Side-chain substitutions in a minibinder against a bacterial glutaredoxin domain-containing protein

The target is a bacterial glutaredoxin domain-containing protein.

Target sequence: MPMDEYLETVEGEKDDHDLRLFALSTCAWCRKARNFLDENKLHYRYVYVDLLEGESQKKVFEEVSKYNPRRTFPTLVVDGGEVIAGFNEDKYREALL

Starting binder sequence: SKEERELAELLREFRRLVRAFKRLQKLGKKRVKKSKDKKLVKKIVKEMNKTTKEFNAKVKKFRNSTDLDVMEDIVSNMEFLALEMKYEVKQL

A model of the two together, with the target as the first chain:
Amino acid sequence: MPMDEYLETVEGEKDDHDLRLFALSTCAWCRKARNFLDENKLHYRYVYVDLLEGESQKKVFEEVSKYNPRRTFPTLVVDGGEVIAGFNEDKYREALL
Amino acid sequence: SKEERELAELLREFRRLVRAFKRLQKLGKKRVKKSKDKKLVKKIVKEMNKTTKEFNAKVKKFRNSTDLDVMEDIVSNMEFLALEMKYEVKQL
Repeated sequence: MPMDEYLETVEGEKDDHDLRLFALSTCAWCRKARNFLDENKLHYRYVYVDLLEGESQKKVFEEVSKYNPRRTFPTLVVDGGEVIAGFNEDKYREALL
Repeated sequence: SKEERELAELLREFRRLVRAFKRLQKLGKKRVKKSKDKKLVKKIVKEMNKTTKEFNAKVKKFRNSTDLDVMEDIVSNMEFLALEMKYEVKQL
């Protein structure tokens, strides 16, 4: 997948899905999203876009905008196709558990 | 209640983002004044003005909203716009 070099892995027992979380380190809802994934022991990868610099940050901005035209955080990409924009516990639960 | 805490958090984030965006605008204006690269300045200022227009529209929409899910979506987009503005200002 494009952008894999910028993603950090969080190991989890539940690895049935390829989960990529695009987030901001200062975003409360991004923290809620990670708390949900961690509490449910899901395996996922994430990036804090605000902690990237220069060209790397621009590339990830463009990637997020491609998946989520509303340009909101967090953006969760499931199995390279389904996109969950923002954090919604019911949607996360339905898609991932 | 949970809704009261979520609203308080949204209001806190909204105010933080408005203040952060204002600081970026001030820094951008300072860097424009000091810059010797007129072509770069013209390009970046055009991008900053577009970002600012979008940010201000979200500020207005947030203030007119009473739906917590809509308000959360707006604040999240404001965070994206603030980060975009920071990137633009850094190029100056």

Every structure and every effect on binding described here comes from prediction, so each is a plausible estimate and none is a measurement.

The first trial makes the binder substitution Ser76→Ala, in helix 3, and comes out far ahead of the starting design in the prediction. Serine rests against target Thr72 and hydrogen-bonds to the backbone of target Phe73. Alanine keeps the Thr72 contact and bonds to Phe73 backbone to backbone, while binder Glu9 gains contact with target Trp29 and binder Phe80 with Thr72. Binder Glu72 loses its hydrogen bond to Trp29. The serine hydroxyl probably hinders a close fit against this target loop. This variant becomes the parent, the design on which further substitutions are made and judged.

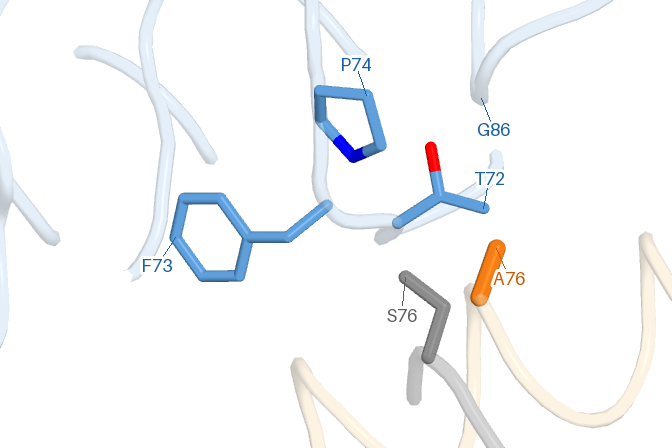
Ser76→Ala beside target Thr72, Phe73, Pro74 and Gly86, with the old side chain gray, the new one orange and target residues blue. The close-ups each come from a single predicted structure, whose polar contacts are dashed; the text goes by what most predictions agree on, which may be fewer bonds.

Glu6→His, in helix 1, is predicted to weaken binding greatly. The glutamate only grazes target Trp29, and the histidine variant cannot be placed reliably on the target. So slight a contact does not explain so large a loss.

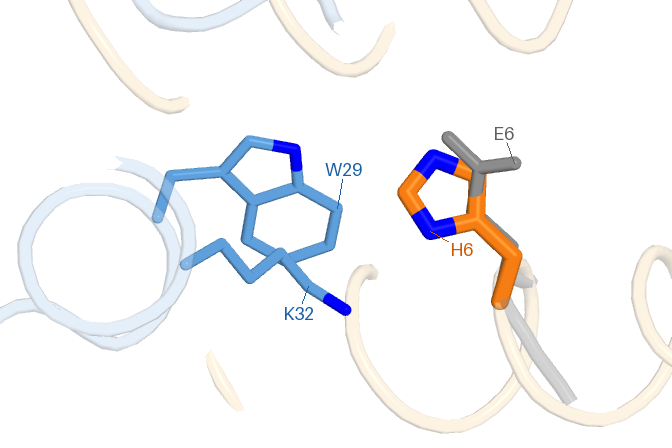
Glu6→His laid onto the parent's pose, near target Trp29 and Lys32.

With Glu72→Val, in helix 3, the binder outperforms its parent in silico. Both side chains lie against target Trp29. Valine offers the indole ring a nonpolar surface, and plausibly avoids the cost of drawing a carboxylate partly out of water. The substitution is carried forward.

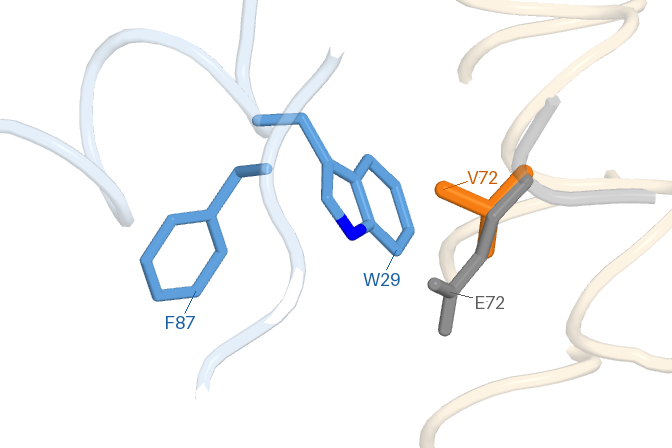
Glu72→Val with target Trp29 and Phe87.

Tyr87→Ile, farther along helix 3, is predicted to strengthen binding. In the parent, tyrosine leans only on target Lys58, whereas isoleucine also meets Gln57 and Phe61 of the same target helix. A compact, branched hydrocarbon seems to fit this surface better than a long phenol. Ile87 joins Ala76 and Val72 in the parent.

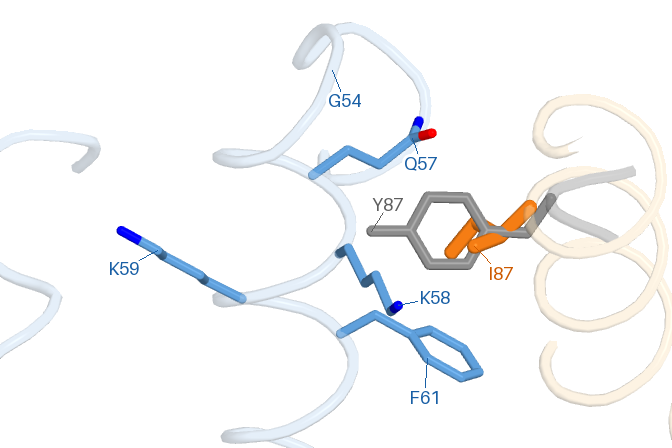
Tyr87→Ile with target Gly54, Gln57, Lys58, Lys59 and Phe61.

The next trial, Glu84→Ile in helix 3, is far inferior by the score. Glutamate touches target Phe61 and forms a salt bridge with target Arg71, but isoleucine finds no lasting partner. Binder Glu54 also loses its bridge to Arg71, and in helix 1, Glu13 and Arg16 lose contacts with target Ala28 and Thr26. The charge pair may help set the position of the whole binder.

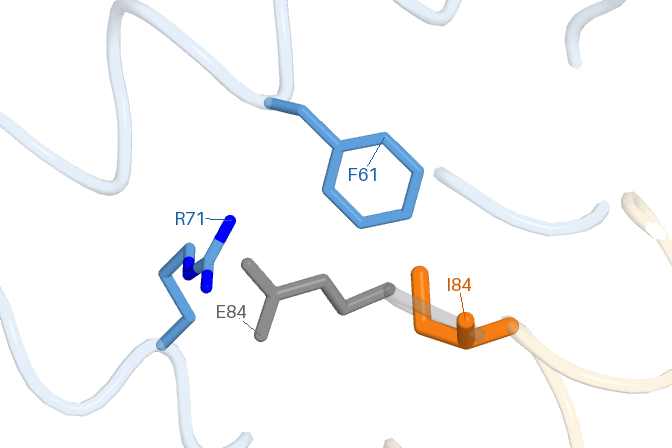
Glu84→Ile with target Phe61 and Arg71.

Asn77→Glu, in helix 3, comes out level with the parent in the prediction and is not kept. Asparagine hydrogen-bonds to the backbone of target Arg71, while glutamate merely brushes the target loop from Arg70 to Thr72. That hydrogen bond apparently contributes little, perhaps because water can replace it.

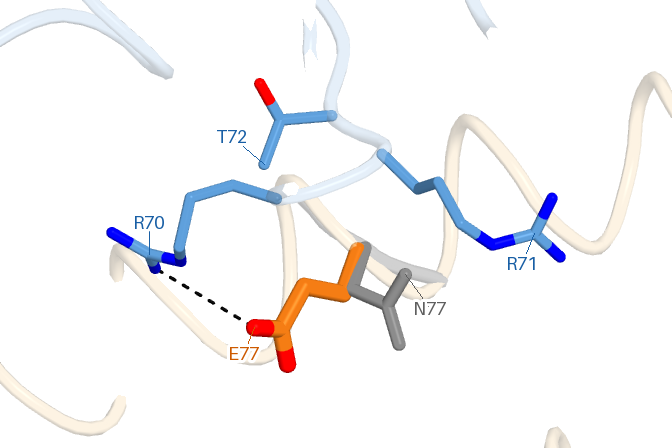
Asn77→Glu with target Arg70, Arg71 and Thr72.

Predicted binding is essentially unchanged by Thr66→Ser. The position lies in a binder loop, where neither residue makes steady contact with the target, so losing a methyl group has little to disturb. The parent keeps threonine.

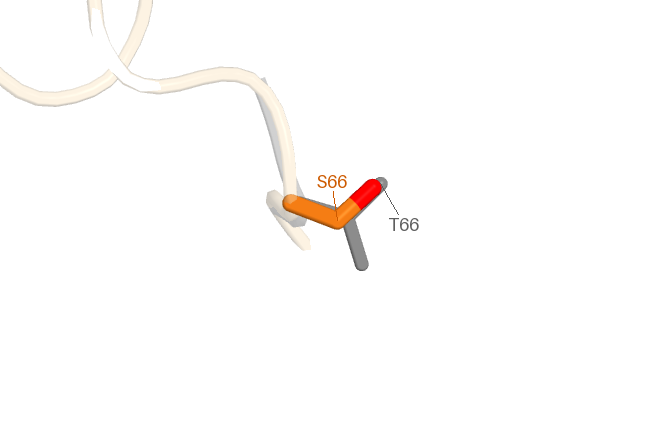
Thr66→Ser, with no target residue close enough to be drawn.

Leu81→Val, in helix 3, performs about as well as the parent in silico. Either side chain only skims target Arg71, which suggests that shortening it costs no useful packing. Leucine stays.

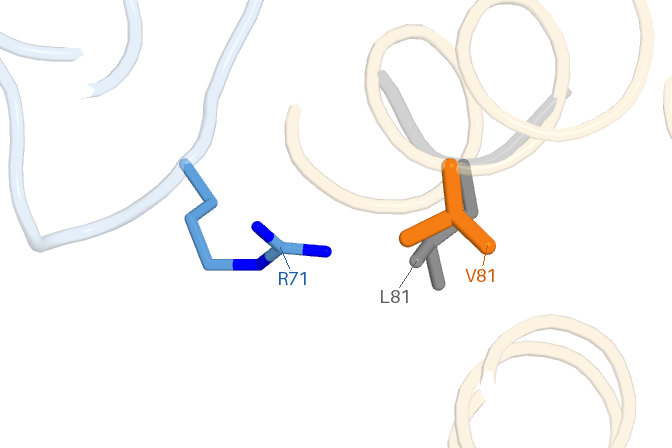
Leu81→Val beside target Arg71.

The trial of Asn77→Ser is a near tie by the score, and the parent stands. Like glutamate, serine gives up the hydrogen bond to the backbone of target Arg71 and sits loosely beside that loop. A similar result from such different side chains supports the idea that the bond is dispensable.

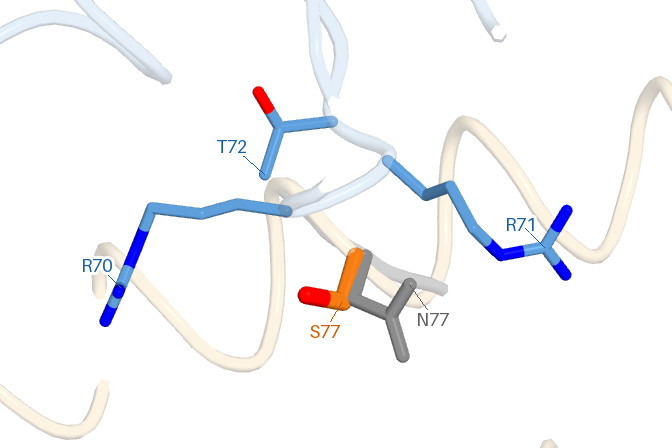
Asn77→Ser with target Arg70, Arg71 and Thr72.

Phe80→Leu, in the middle of helix 3, falls far behind in the prediction. The phenyl ring nestles among target Phe61, Ser65, Arg71, Thr72 and Phe73, of which leucine reaches only Phe61 and Arg71. Binder Glu54 loses its salt bridge, and helix 1 loses contacts with target Ala28 and Trp29. Hydrophobicity alone appears insufficient in a pocket whose aromatic walls suit a broad, flat ring.

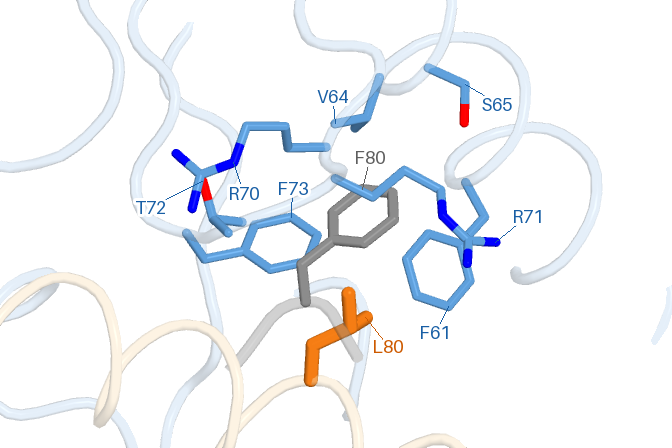
Phe80→Leu among target Phe61, Val64, Ser65 and Arg70 through Phe73.

Ala76→Gly makes no appreciable difference to predicted binding, so alanine remains. Glycine loses the packing against target Thr72 but retains the backbone hydrogen bond with target Phe73. Since the methyl group can go, alanine's advantage over serine probably comes mostly from removing the hydroxyl.

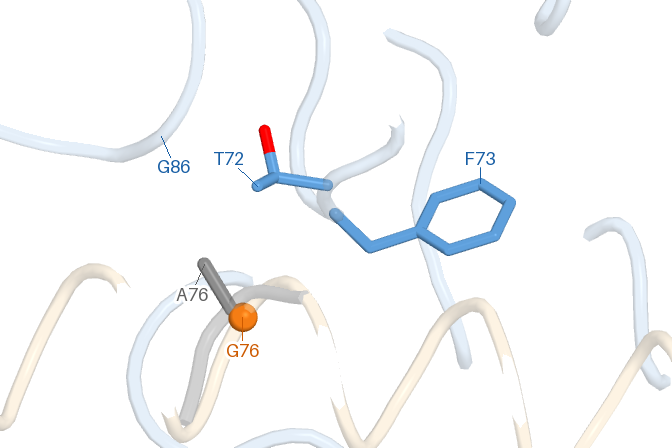
Ala76→Gly with target Thr72, Phe73 and Gly86.

Near the binder's C-terminus, Gln91→Glu roughly matches the parent in silico and is not adopted. A glancing contact with target Lys58 becomes a salt bridge. Ion pairs at the rim of an interface often add little, because water already solvates both charges well, and that may be the case here.

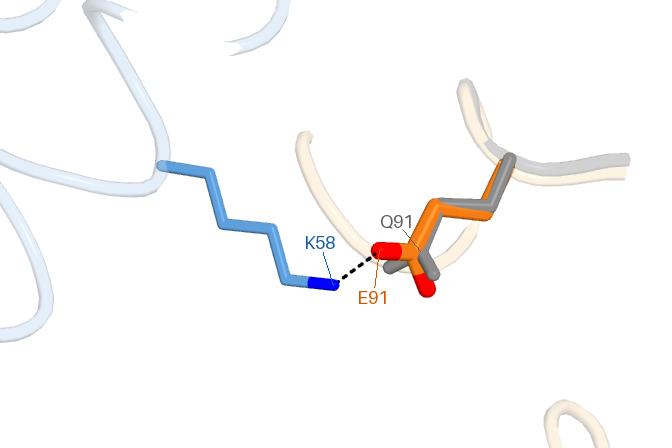
Gln91→Glu beside target Lys58.

Phe80→Trp is on a par with the parent by the score. The indole keeps all of phenylalanine's partners and also reaches target Val64. The pocket seems to accept a larger aromatic ring without rewarding the extra surface, and phenylalanine is retained.

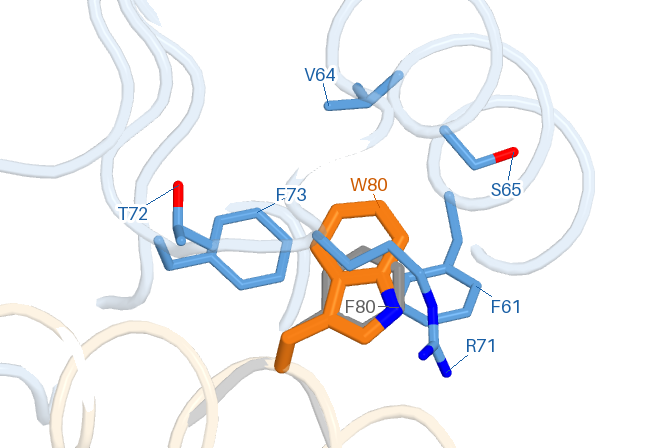
Phe80→Trp among target Phe61, Val64, Ser65, Arg71, Thr72 and Phe73.

The Asn77→Trp variant underperforms the parent in silico. Tryptophan hydrogen-bonds to the backbone of target Arg70 instead of Arg71 and presses against target Thr72. Meanwhile, binder Asp73 loses its salt bridge with Arg70, and binder Leu83 its contact with target Asp50. Given that glutamate and serine are tolerated here, the likely problem is bulk that displaces other contacts.

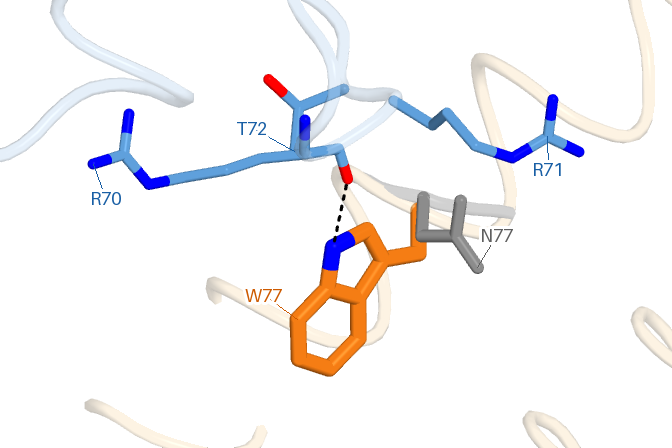
Asn77→Trp with target Arg70, Arg71 and Thr72.

Phe80→Ala is predicted to weaken binding sharply. Alanine still touches target Arg71 and Phe73 but no longer reaches Phe61, Ser65 or Thr72. The backbone hydrogen bond between binder Ala76 and target Phe73 disappears, as do some helix 1 contacts with target Ala28 and Trp29. As with leucine, an underfilled pocket appears to unsettle distant parts of the interface.

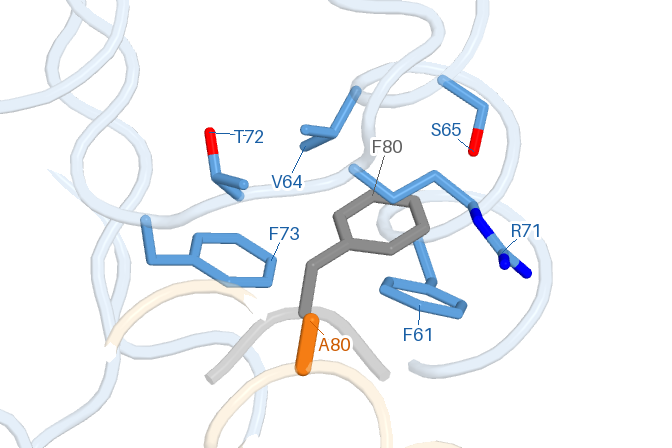
Phe80→Ala among target Phe61, Val64, Ser65, Arg71, Thr72 and Phe73.

Reversing a charge in helix 3 with Glu79→Lys puts the design far behind in the prediction. Both residues lie against target Leu24 and Cys27, so the local contacts do not account for the difference. Binder Glu13 and Arg16 lose their packing against target Trp29 and Thr26, although binder Glu9 gains a contact with target Ala28. One possibility is that the new positive charge repels Arg16 and disturbs helix 1.

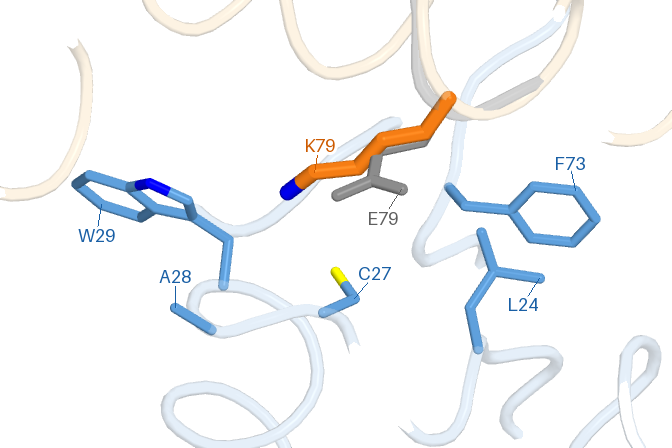
Glu79→Lys with target Leu24, Cys27, Ala28, Trp29 and Phe73.

The best design overall carries Ser76→Ala, Glu72→Val and Tyr87→Ile. It far outperforms the starting binder in silico, and its interface is predicted with confidence.

Final binder sequence: SKEERELAELLREFRRLVRAFKRLQKLGKKRVKKSKDKKLVKKIVKEMNKTTKEFNAKVKKFRNSTDLDVMVDIVANMEFLALEMKIEVKQL

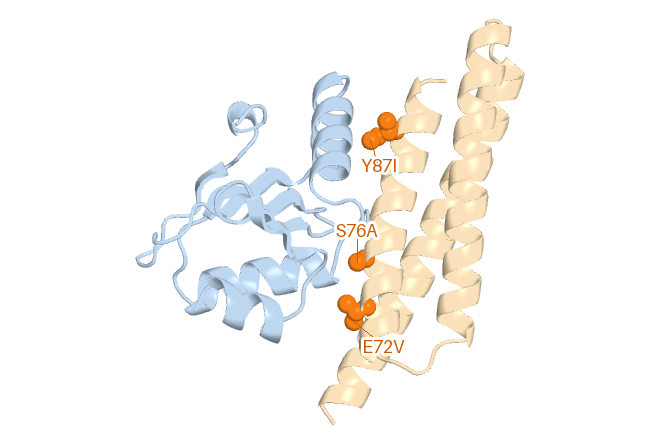
The whole final complex, with the target pale blue, the binder pale orange and the side chains that differ from the start as orange spheres.

Against this target, the predictions favor an interface carried by binder helix 3 and centered on a large aromatic residue at position 80, either phenylalanine or tryptophan, against target Phe61 and Phe73. Binder position 76 does best small and without a hydroxyl, as alanine or glycine, with its backbone bonded to Phe73. Branched nonpolar side chains suit the flanks, with binder Val72 against target Trp29 and binder Ile87 against target Gln57, Lys58 and Phe61.

The predictions also favor keeping binder Glu84, which pairs with target Arg71, along with binder Glu79 and Glu6, though each is compared with only one alternative and the reasons for the latter two are uncertain. Helix 1 adds contacts around target Thr26, Ala28 and Trp29, and in the final model its Glu6 rests against that tryptophan. Binder positions 66, 81 and 91 tolerate conservative substitutions, and position 77 accepts small or medium polar residues. The changes to avoid are a smaller aliphatic residue at 80, tryptophan at 77, isoleucine at 84, lysine at 79 and histidine at 6.